The target is an Xcc1710-like domain-containing protein from Alcaligenaceae, and the sequence used here may represent a single domain of it. Its binding site spans two helices, nearby strands and loops, and combines hydrophobic side chains with several charged ones.

Target sequence: MLLQKENNPHLNTITAYGDDYVEINREKHHQSIWFMPEGTVQPLAITSVSQITPDTLRMLAGLDNVKQDPMAFLDGAAQVLPDNAPEVVLIGTGQRQQMLHPSLSVELLRLRIGVEVMDTSAAARTYNILMSEGRRVVAALLI

The starting design is a minibinder of 65 residues: GIDFENAEGFTEEQLEEMERRYNKYREFFRKRDDEEGLRQVDDYFRWLLENKVYHPFDYSDYAFQ

Modelled complex:
Amino acid sequence: MLLQKENNPHLNTITAYGDDYVEINREKHHQSIWFMPEGTVQPLAITSVSQITPDTLRMLAGLDNVKQDPMAFLDGAAQVLPDNAPEVVLIGTGQRQQMLHPSLSVELLRLRIGVEVMDTSAAARTYNILMSEGRRVVAALLI
Amino acid sequence: GIDFENAEGFTEEQLEEMERRYNKYREFFRKRDDEEGLRQVDDYFRWLLENKVYHPFDYSDYAFQ
Repeated sequence: MLLQKENNPHLNTITAYGDDYVEINREKHHQSIWFMPEGTVQPLAITSVSQITPDTLRMLAGLDNVKQDPMAFLDGAAQVLPDNAPEVVLIGTGQRQQMLHPSLSVELLRLRIGVEVMDTSAAARTYNILMSEGRRVVAALLI
Repeated sequence: GIDFENAEGFTEEQLEEMERRYNKYREFFRKRDDEEGLRQVDDYFRWLLENKVYHPFDYSDYAFQ
């Protein structure tokens, strides 16, 4: 399906997708990627949902620079987020809809960061909607 | 199925929303005869109930367009 929304030169916009690619700002990507509305499109060295770990989700949410001491969560420090923390991490699972076990995402959920998982075509459409609404979304699309 | 009525640690509104999401996901996988997907959905929601975790957003309407 072609996604031809108004092009905003400051924002990553998905302009098309197919079975083995996603096109962002008219550039095709044939391997898994992750990105936000602003910034560069980053490669993701993951080709299947089974490769996603809690560390994967922490990286996507930008939490690598925040307290990584697991004991800090027990003391209530888990409520301290960076200013640009996402509202939601959006995972595209490829051609087949899959679920991500919630034990992998619980750290983010407890911080009130959504982890939403859908097939990549649905994720592409959802990303454009959230991006156009000015929402803080991080998309990771398995291709 | 999963019994949301007796779950502790959630508001009534949260339980209603969780059951609504659960039914949407089950219907999606059921229509596709995806038995592994159905098992994944059941495991997902059972885990949330057992561990008292509420998902803050609902994007299931986007997933199933």

All structures and binding effects described here are computed predictions, and none is an experimental observation.

The binder's first two helices gather around target Met99 and Pro102. A loop then runs past the target strand bearing Val115 and Glu116, and a third helix meets target Met118, Thr126 and Ile129. Each variant is made from, and compared with, the best design so far, called the incumbent.

Should Y44L be adopted, the target is predicted to be held far more weakly. Tyr44, in the binder's second helix, rests against target Met99 and Pro102, and leucine touches the same residues. The contacts therefore do not explain so large a loss, and the starting design remains the incumbent.

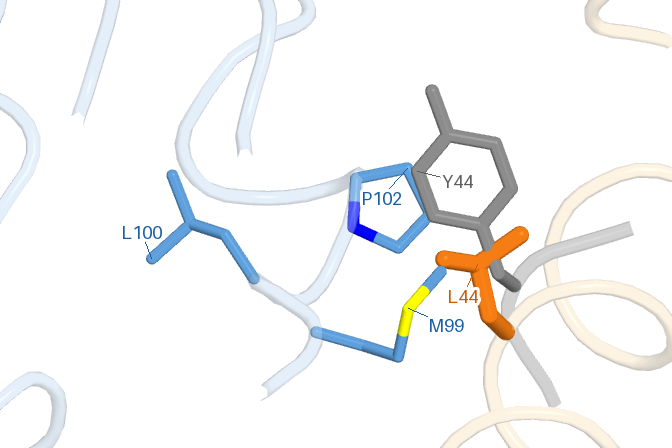
Y44L is shown with the old side chain in gray, the new one in orange, and target Met99, Leu100 and Pro102 in blue. Each close-up shows one of several predicted models, with close polar atoms joined by dashes; the text goes by what most predictions agree on, which may be fewer bonds.

With F29L, predicted binding goes down. Phe29 in the binder's first helix lies against target Gln97 and Met99, whereas leucine finds no lasting partner. Binder Tyr25 also loses its contact with Met99, Gln40 its hydrogen bond to that residue, and Asp34 its salt bridge to target Arg96. The ring probably helps position this whole part of the interface, and it stays.

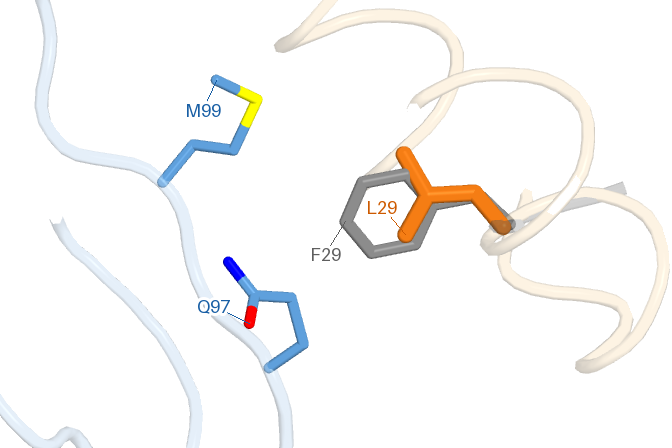
F29L is shown beside target Gln97 and Met99.

H55L has essentially no effect on predicted binding and is not kept. His55, in the binder's loop, touches target Leu109, Gly114 and Glu116 and hydrogen-bonds to the backbone of Val115. Leucine only grazes target Val106 and Leu109, so the histidine's contacts may contribute less than their appearance suggests.

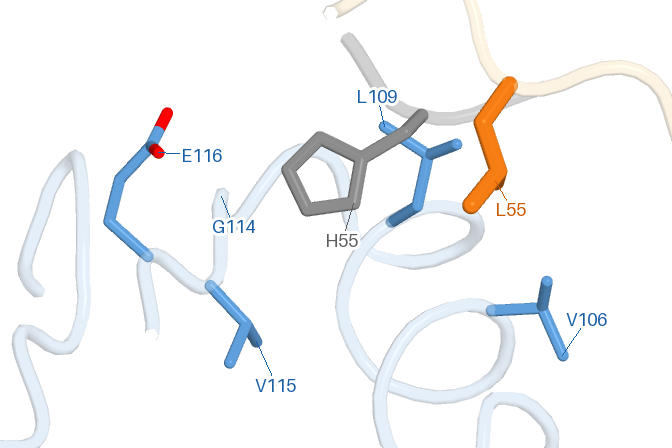
H55L is shown with target Val106, Leu109, Gly114, Val115 and Glu116.

Should G37D be adopted, the target is expected to be held about as tightly. Gly37 in the binder's second helix scarcely reaches target Arg96, while aspartate forms a salt bridge with it. Binder Arg32 gains a hydrogen bond to the backbone of target Gln97 but approaches the like charge of Arg96, and binder Gln40 loses its hold on target Met99. Gains and losses plausibly cancel, and the incumbent stands.

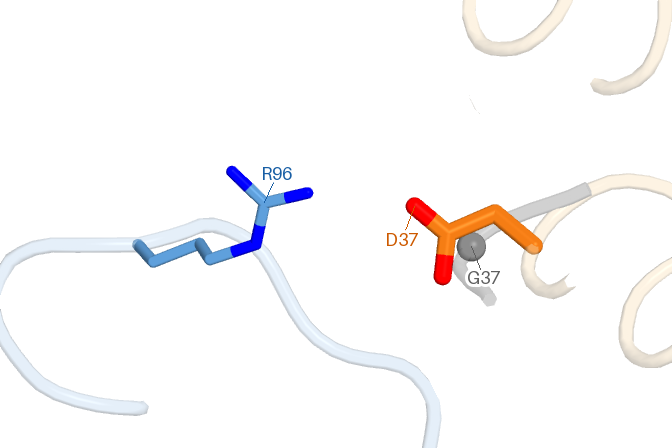
G37D is shown next to target Arg96.

What happens to modelled binding with A63H is that it falls. Ala63 in the binder's third helix sits against target Met118. Histidine keeps that contact, reaches target Ala122 and hydrogen-bonds to Gln97, but binder Phe57 parts from target Gly114. The bulkier side chain may disturb the seating of the neighbouring loop, and alanine is retained.

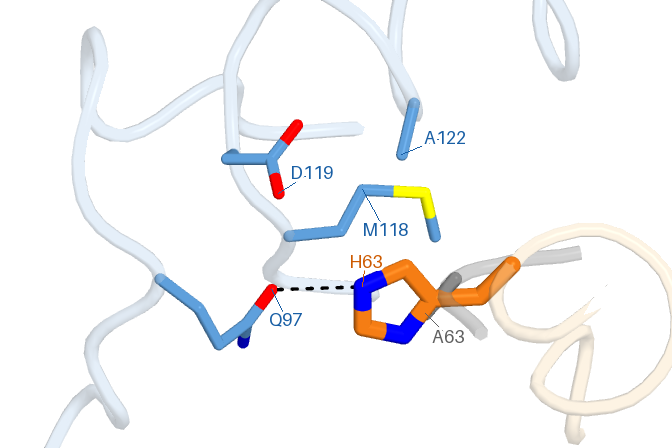
A63H is shown among target Gln97, Met118, Asp119 and Ala122.

N51G weakens predicted binding and is set aside. Asn51 in the binder's second helix only brushes target Arg110, and glycine makes no consistent contact. So small a change at the interface explains little; a likelier cost is glycine's flexibility, which tends to destabilize helices.

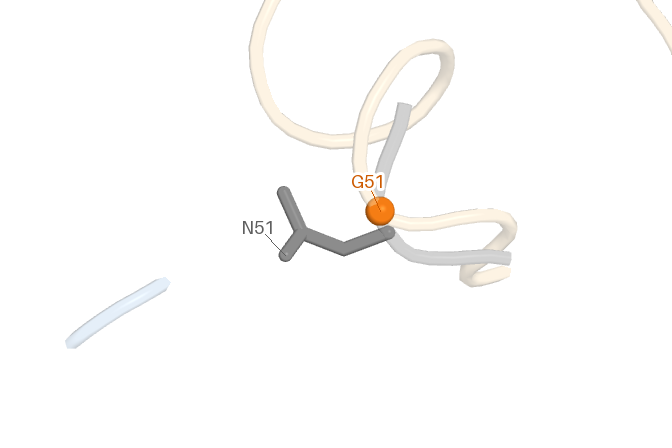
N51G is shown with no target residue near enough to be drawn.

With Y62F in place, the target is predicted to be held about equally tightly. Either ring, projecting from the binder's third helix, lies on target Thr126 and Ile129, which suggests that the hydroxyl is dispensable. Binder Tyr59 gains a hydrogen bond to target Arg135, but the variant does not displace the incumbent.

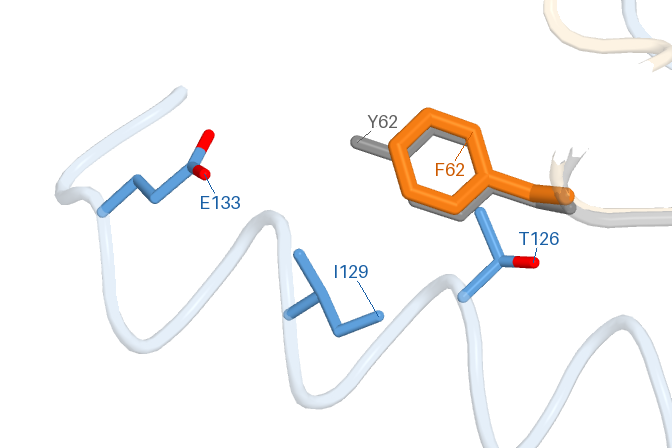
Y62F is shown with target Thr126, Ile129 and Glu133.

Computed binding goes down with D34F. Asp34, in the loop between the binder's first two helices, pairs with the positive charge of target Arg96. Phenylalanine cannot form this salt bridge, and the binder adopts a different pose in which the ring meets target Arg112. The charge pair may help set the binder's orientation, and Asp34 is kept.

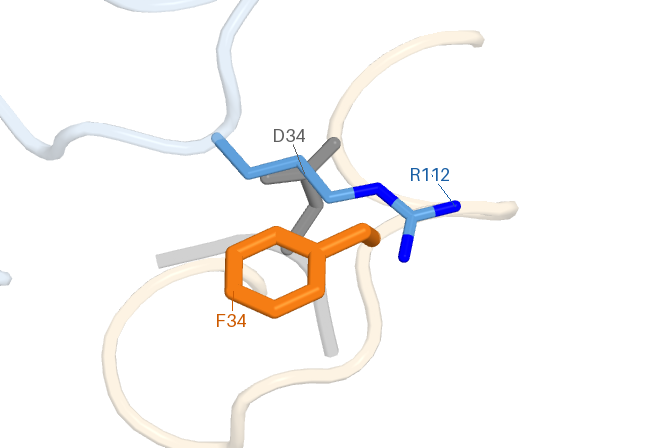
D34F is shown near target Arg112, with the old binder superimposed on the new pose.

W47F is predicted to weaken binding. Trp47 in the binder's second helix spreads across target His101, Pro102, Ser103 and Val106. The smaller phenyl ring no longer reaches Val106, and binder Leu48 loses contact with Pro102. The breadth of the indole appears to suit this surface, and tryptophan stays.

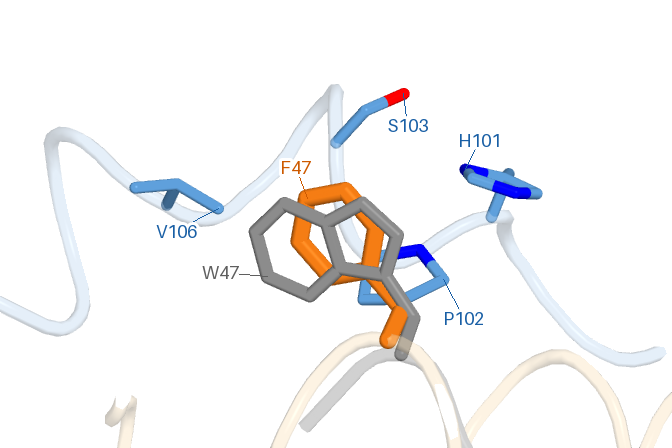
W47F is shown against target His101, Pro102, Ser103 and Val106.

Should Y25L be adopted, the target is expected to be held more weakly. Both side chains reach target Met99 from the binder's first helix, and binder Tyr59 even gains a hydrogen bond to target Arg135. The contacts leave the decline unexplained, and the incumbent is unchanged.

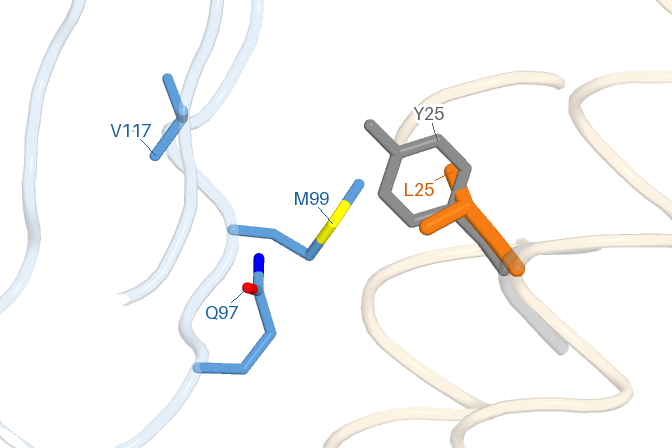
Y25L is shown with target Gln97, Met99 and Val117.

With Q65L, predicted binding stays put. The binder's last residue barely reaches target Arg125 as either glutamine or leucine, so the added hydrophobic surface probably has little to bury itself against. The hydrogen bond from binder Tyr59 to target Arg135 appears again, but the substitution is not carried forward.

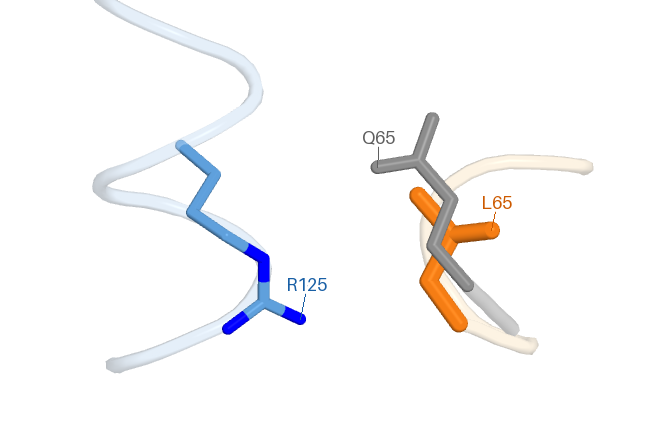
Q65L is shown beside target Arg125.

F57R weakens modelled binding and is dropped. Phe57 in the binder's loop lies against target Glu87 and Gly114. Arginine forms a salt bridge with Glu87 but also comes close to target Arg135. Repulsion and the loss of the ring's packing may together outweigh the new charge pair.

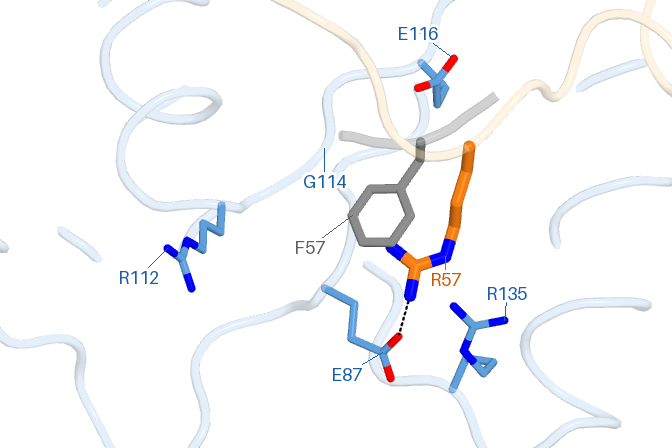
F57R is shown with target Glu87, Arg112, Gly114, Glu116 and Arg135.

Should D58K be adopted, the target is predicted to be held more tightly. Asp58 in the binder's loop lightly touches target Glu116, another acidic residue. Lysine forms a salt bridge with target Glu87, although it too lies near Arg135. Binder Tyr59 gains hydrogen bonds to Glu87 and Arg135, and binder Ser60 gains one to Glu116, while Phe57 leaves target Gly114. A positive charge seems to suit this acidic patch when it replaces a negative one and spares the adjacent ring. This variant becomes the incumbent.

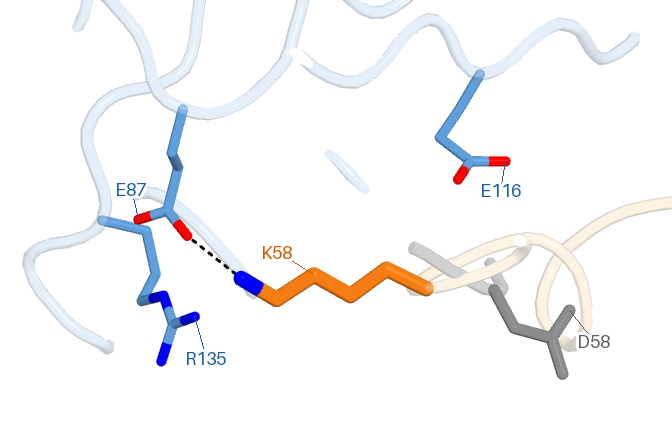
D58K is shown with target Glu87, Glu116 and Arg135.

What happens to predicted binding with Y44S is that it rises greatly. In the binder's second helix, tyrosine touches target Met99 and Pro102, whereas serine touches only Pro102. Binder Phe64 also loses contact with target Gln97 and Met99, and binder Ser60 loses a hydrogen bond to target Glu116, though its backbone still bonds there.

Lost contacts do not explain a gain. A small polar residue might let the helix settle more comfortably, but size alone cannot be the rule, since leucine is also smaller than tyrosine and fares far worse in the starting design. The incumbent is now D58K+Y44S.

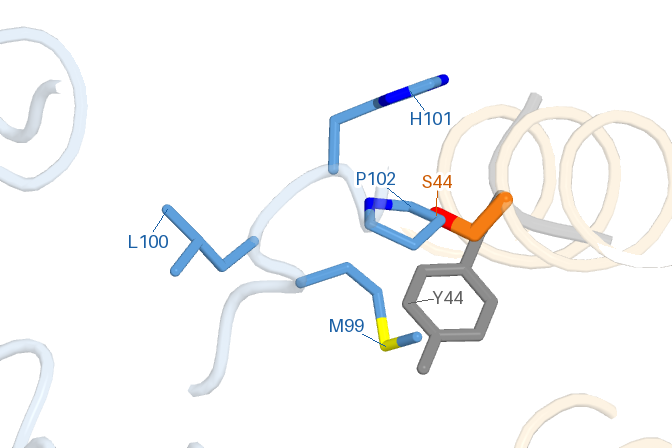
Y44S is shown beside target Met99, Leu100, His101 and Pro102.

W47Y greatly weakens predicted binding and is rejected. The incumbent's Trp47 covers target His101, Pro102, Ser103 and Val106, but with tyrosine the binder cannot be placed reliably, so its new contacts are unknown. Taken with W47F, the result suggests that a single ring is a poor substitute for the indole.

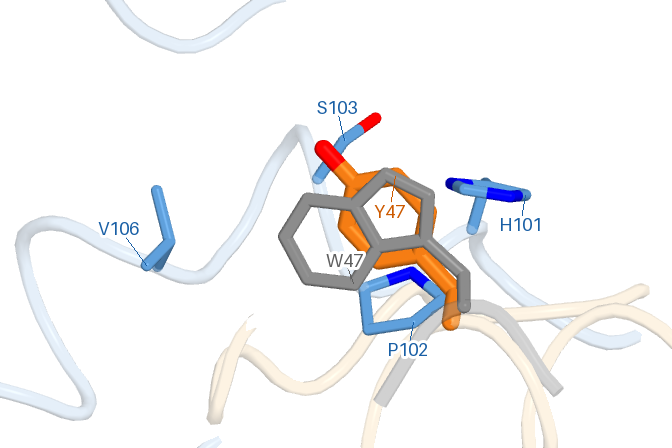
W47Y is shown superimposed on the earlier design's pose, with target His101, Pro102, Ser103 and Val106.

Should S60P be adopted, the target is expected to be held far more weakly. The backbone of Ser60, at the start of the binder's third helix, hydrogen-bonds to target Glu116; proline makes no stable contact. Also lost are the backbone bond from binder Lys58 to Glu116, the salt bridge from binder Asp34 to target Arg96, and the hydrogen bond from binder Gln40 to target Met99.

New links from binder Arg21, Asp43 and Asn51 to target Glu116, His101 and Arg110, respectively, do not compensate. Proline lacks an amide hydrogen and restricts the backbone, which probably disrupts the fit along the target strand. Ser60 stays.

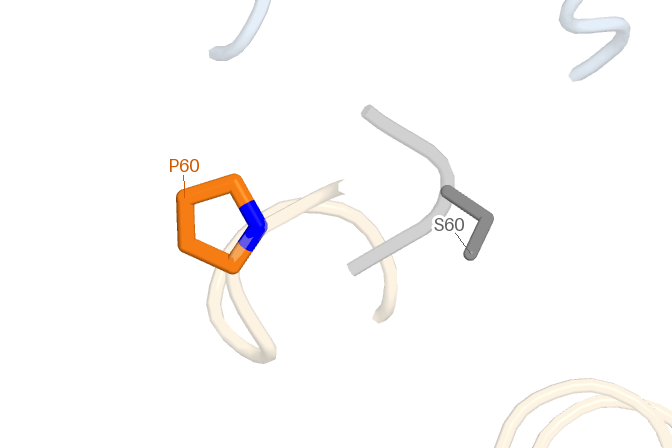
S60P is shown with the old binder superimposed on the new pose and no target residue near enough to be drawn.

With Y59Q, computed binding goes down. Tyr59 in the binder's loop lies against target Val88, Glu116 and Leu130. Glutamine preserves the contact and backbone hydrogen bond with Glu116 but loses both hydrophobic partners. That loss probably outweighs any relief from binder Lys58 no longer lying near target Arg135, and tyrosine is retained.

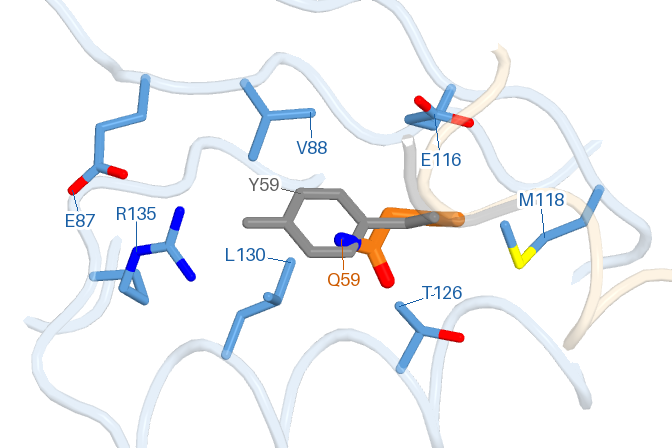
Y59Q is shown among target residues including Val88, Glu116, Leu130 and Arg135.

Q40N has no appreciable effect on predicted binding. Gln40 in the binder's second helix touches target Met99 and hydrogen-bonds to its backbone. The shorter asparagine keeps the contact without the bond, implying that this bond adds little. The incumbent stands.

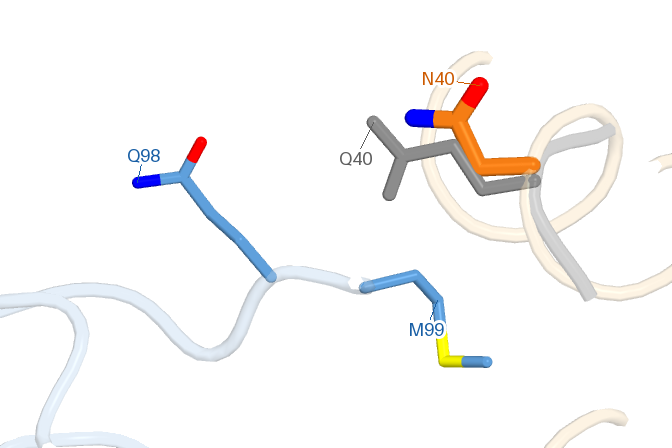
Q40N is shown next to target Gln98 and Met99.

With V41L in place, the target is predicted to be held about as tightly as before. Valine and leucine both meet target Met99 from the binder's second helix, so the position appears to have room for either aliphatic side chain. The substitution is not adopted.

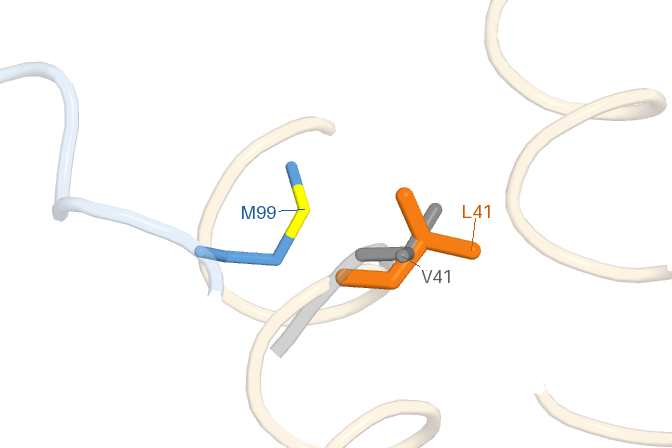
V41L is shown against target Met99.

The best design overall is D58K+Y44S, which has a confidently modelled interface and is predicted to bind far better than the starting design.

Final sequence: GIDFENAEGFTEEQLEEMERRYNKYREFFRKRDDEEGLRQVDDSFRWLLENKVYHPFKYSDYAFQ

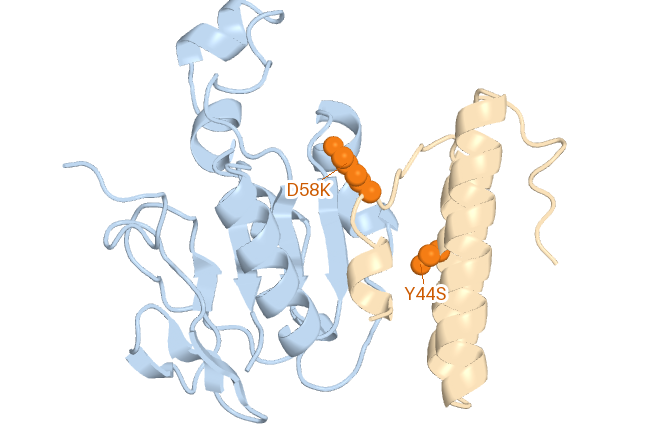
The final complex is shown with the target in pale blue, the binder in pale orange, and the substituted Ser44 and Lys58 side chains as orange spheres.

For this target, the predictions favor aromatic side chains at the main packing positions: binder Tyr25 and Phe29 against target Met99, Trp47 across the surface from target His101 to Val106, and Tyr59 against target Val88 and Leu130. Binder position 44, beside target Pro102, does best with serine among the residues tried. Position 58 favors lysine over aspartate near target Glu87 and Glu116, although its salt bridge is not evident in the final complex. The predictions also favor keeping binder Asp34 paired with target Arg96, and the backbone of binder residues 58 to 60 free to hydrogen-bond with Glu116.

Binder positions 37, 40, 41, 55, 62 and 65 tolerate the substitutions tried, without predicted benefit. The changes to avoid are proline at 60, glycine at 51, a smaller ring at 47, leucine at 25, 29 or 44, histidine at 63, phenylalanine at 34, and the exchange of a ring for arginine at 57 or glutamine at 59.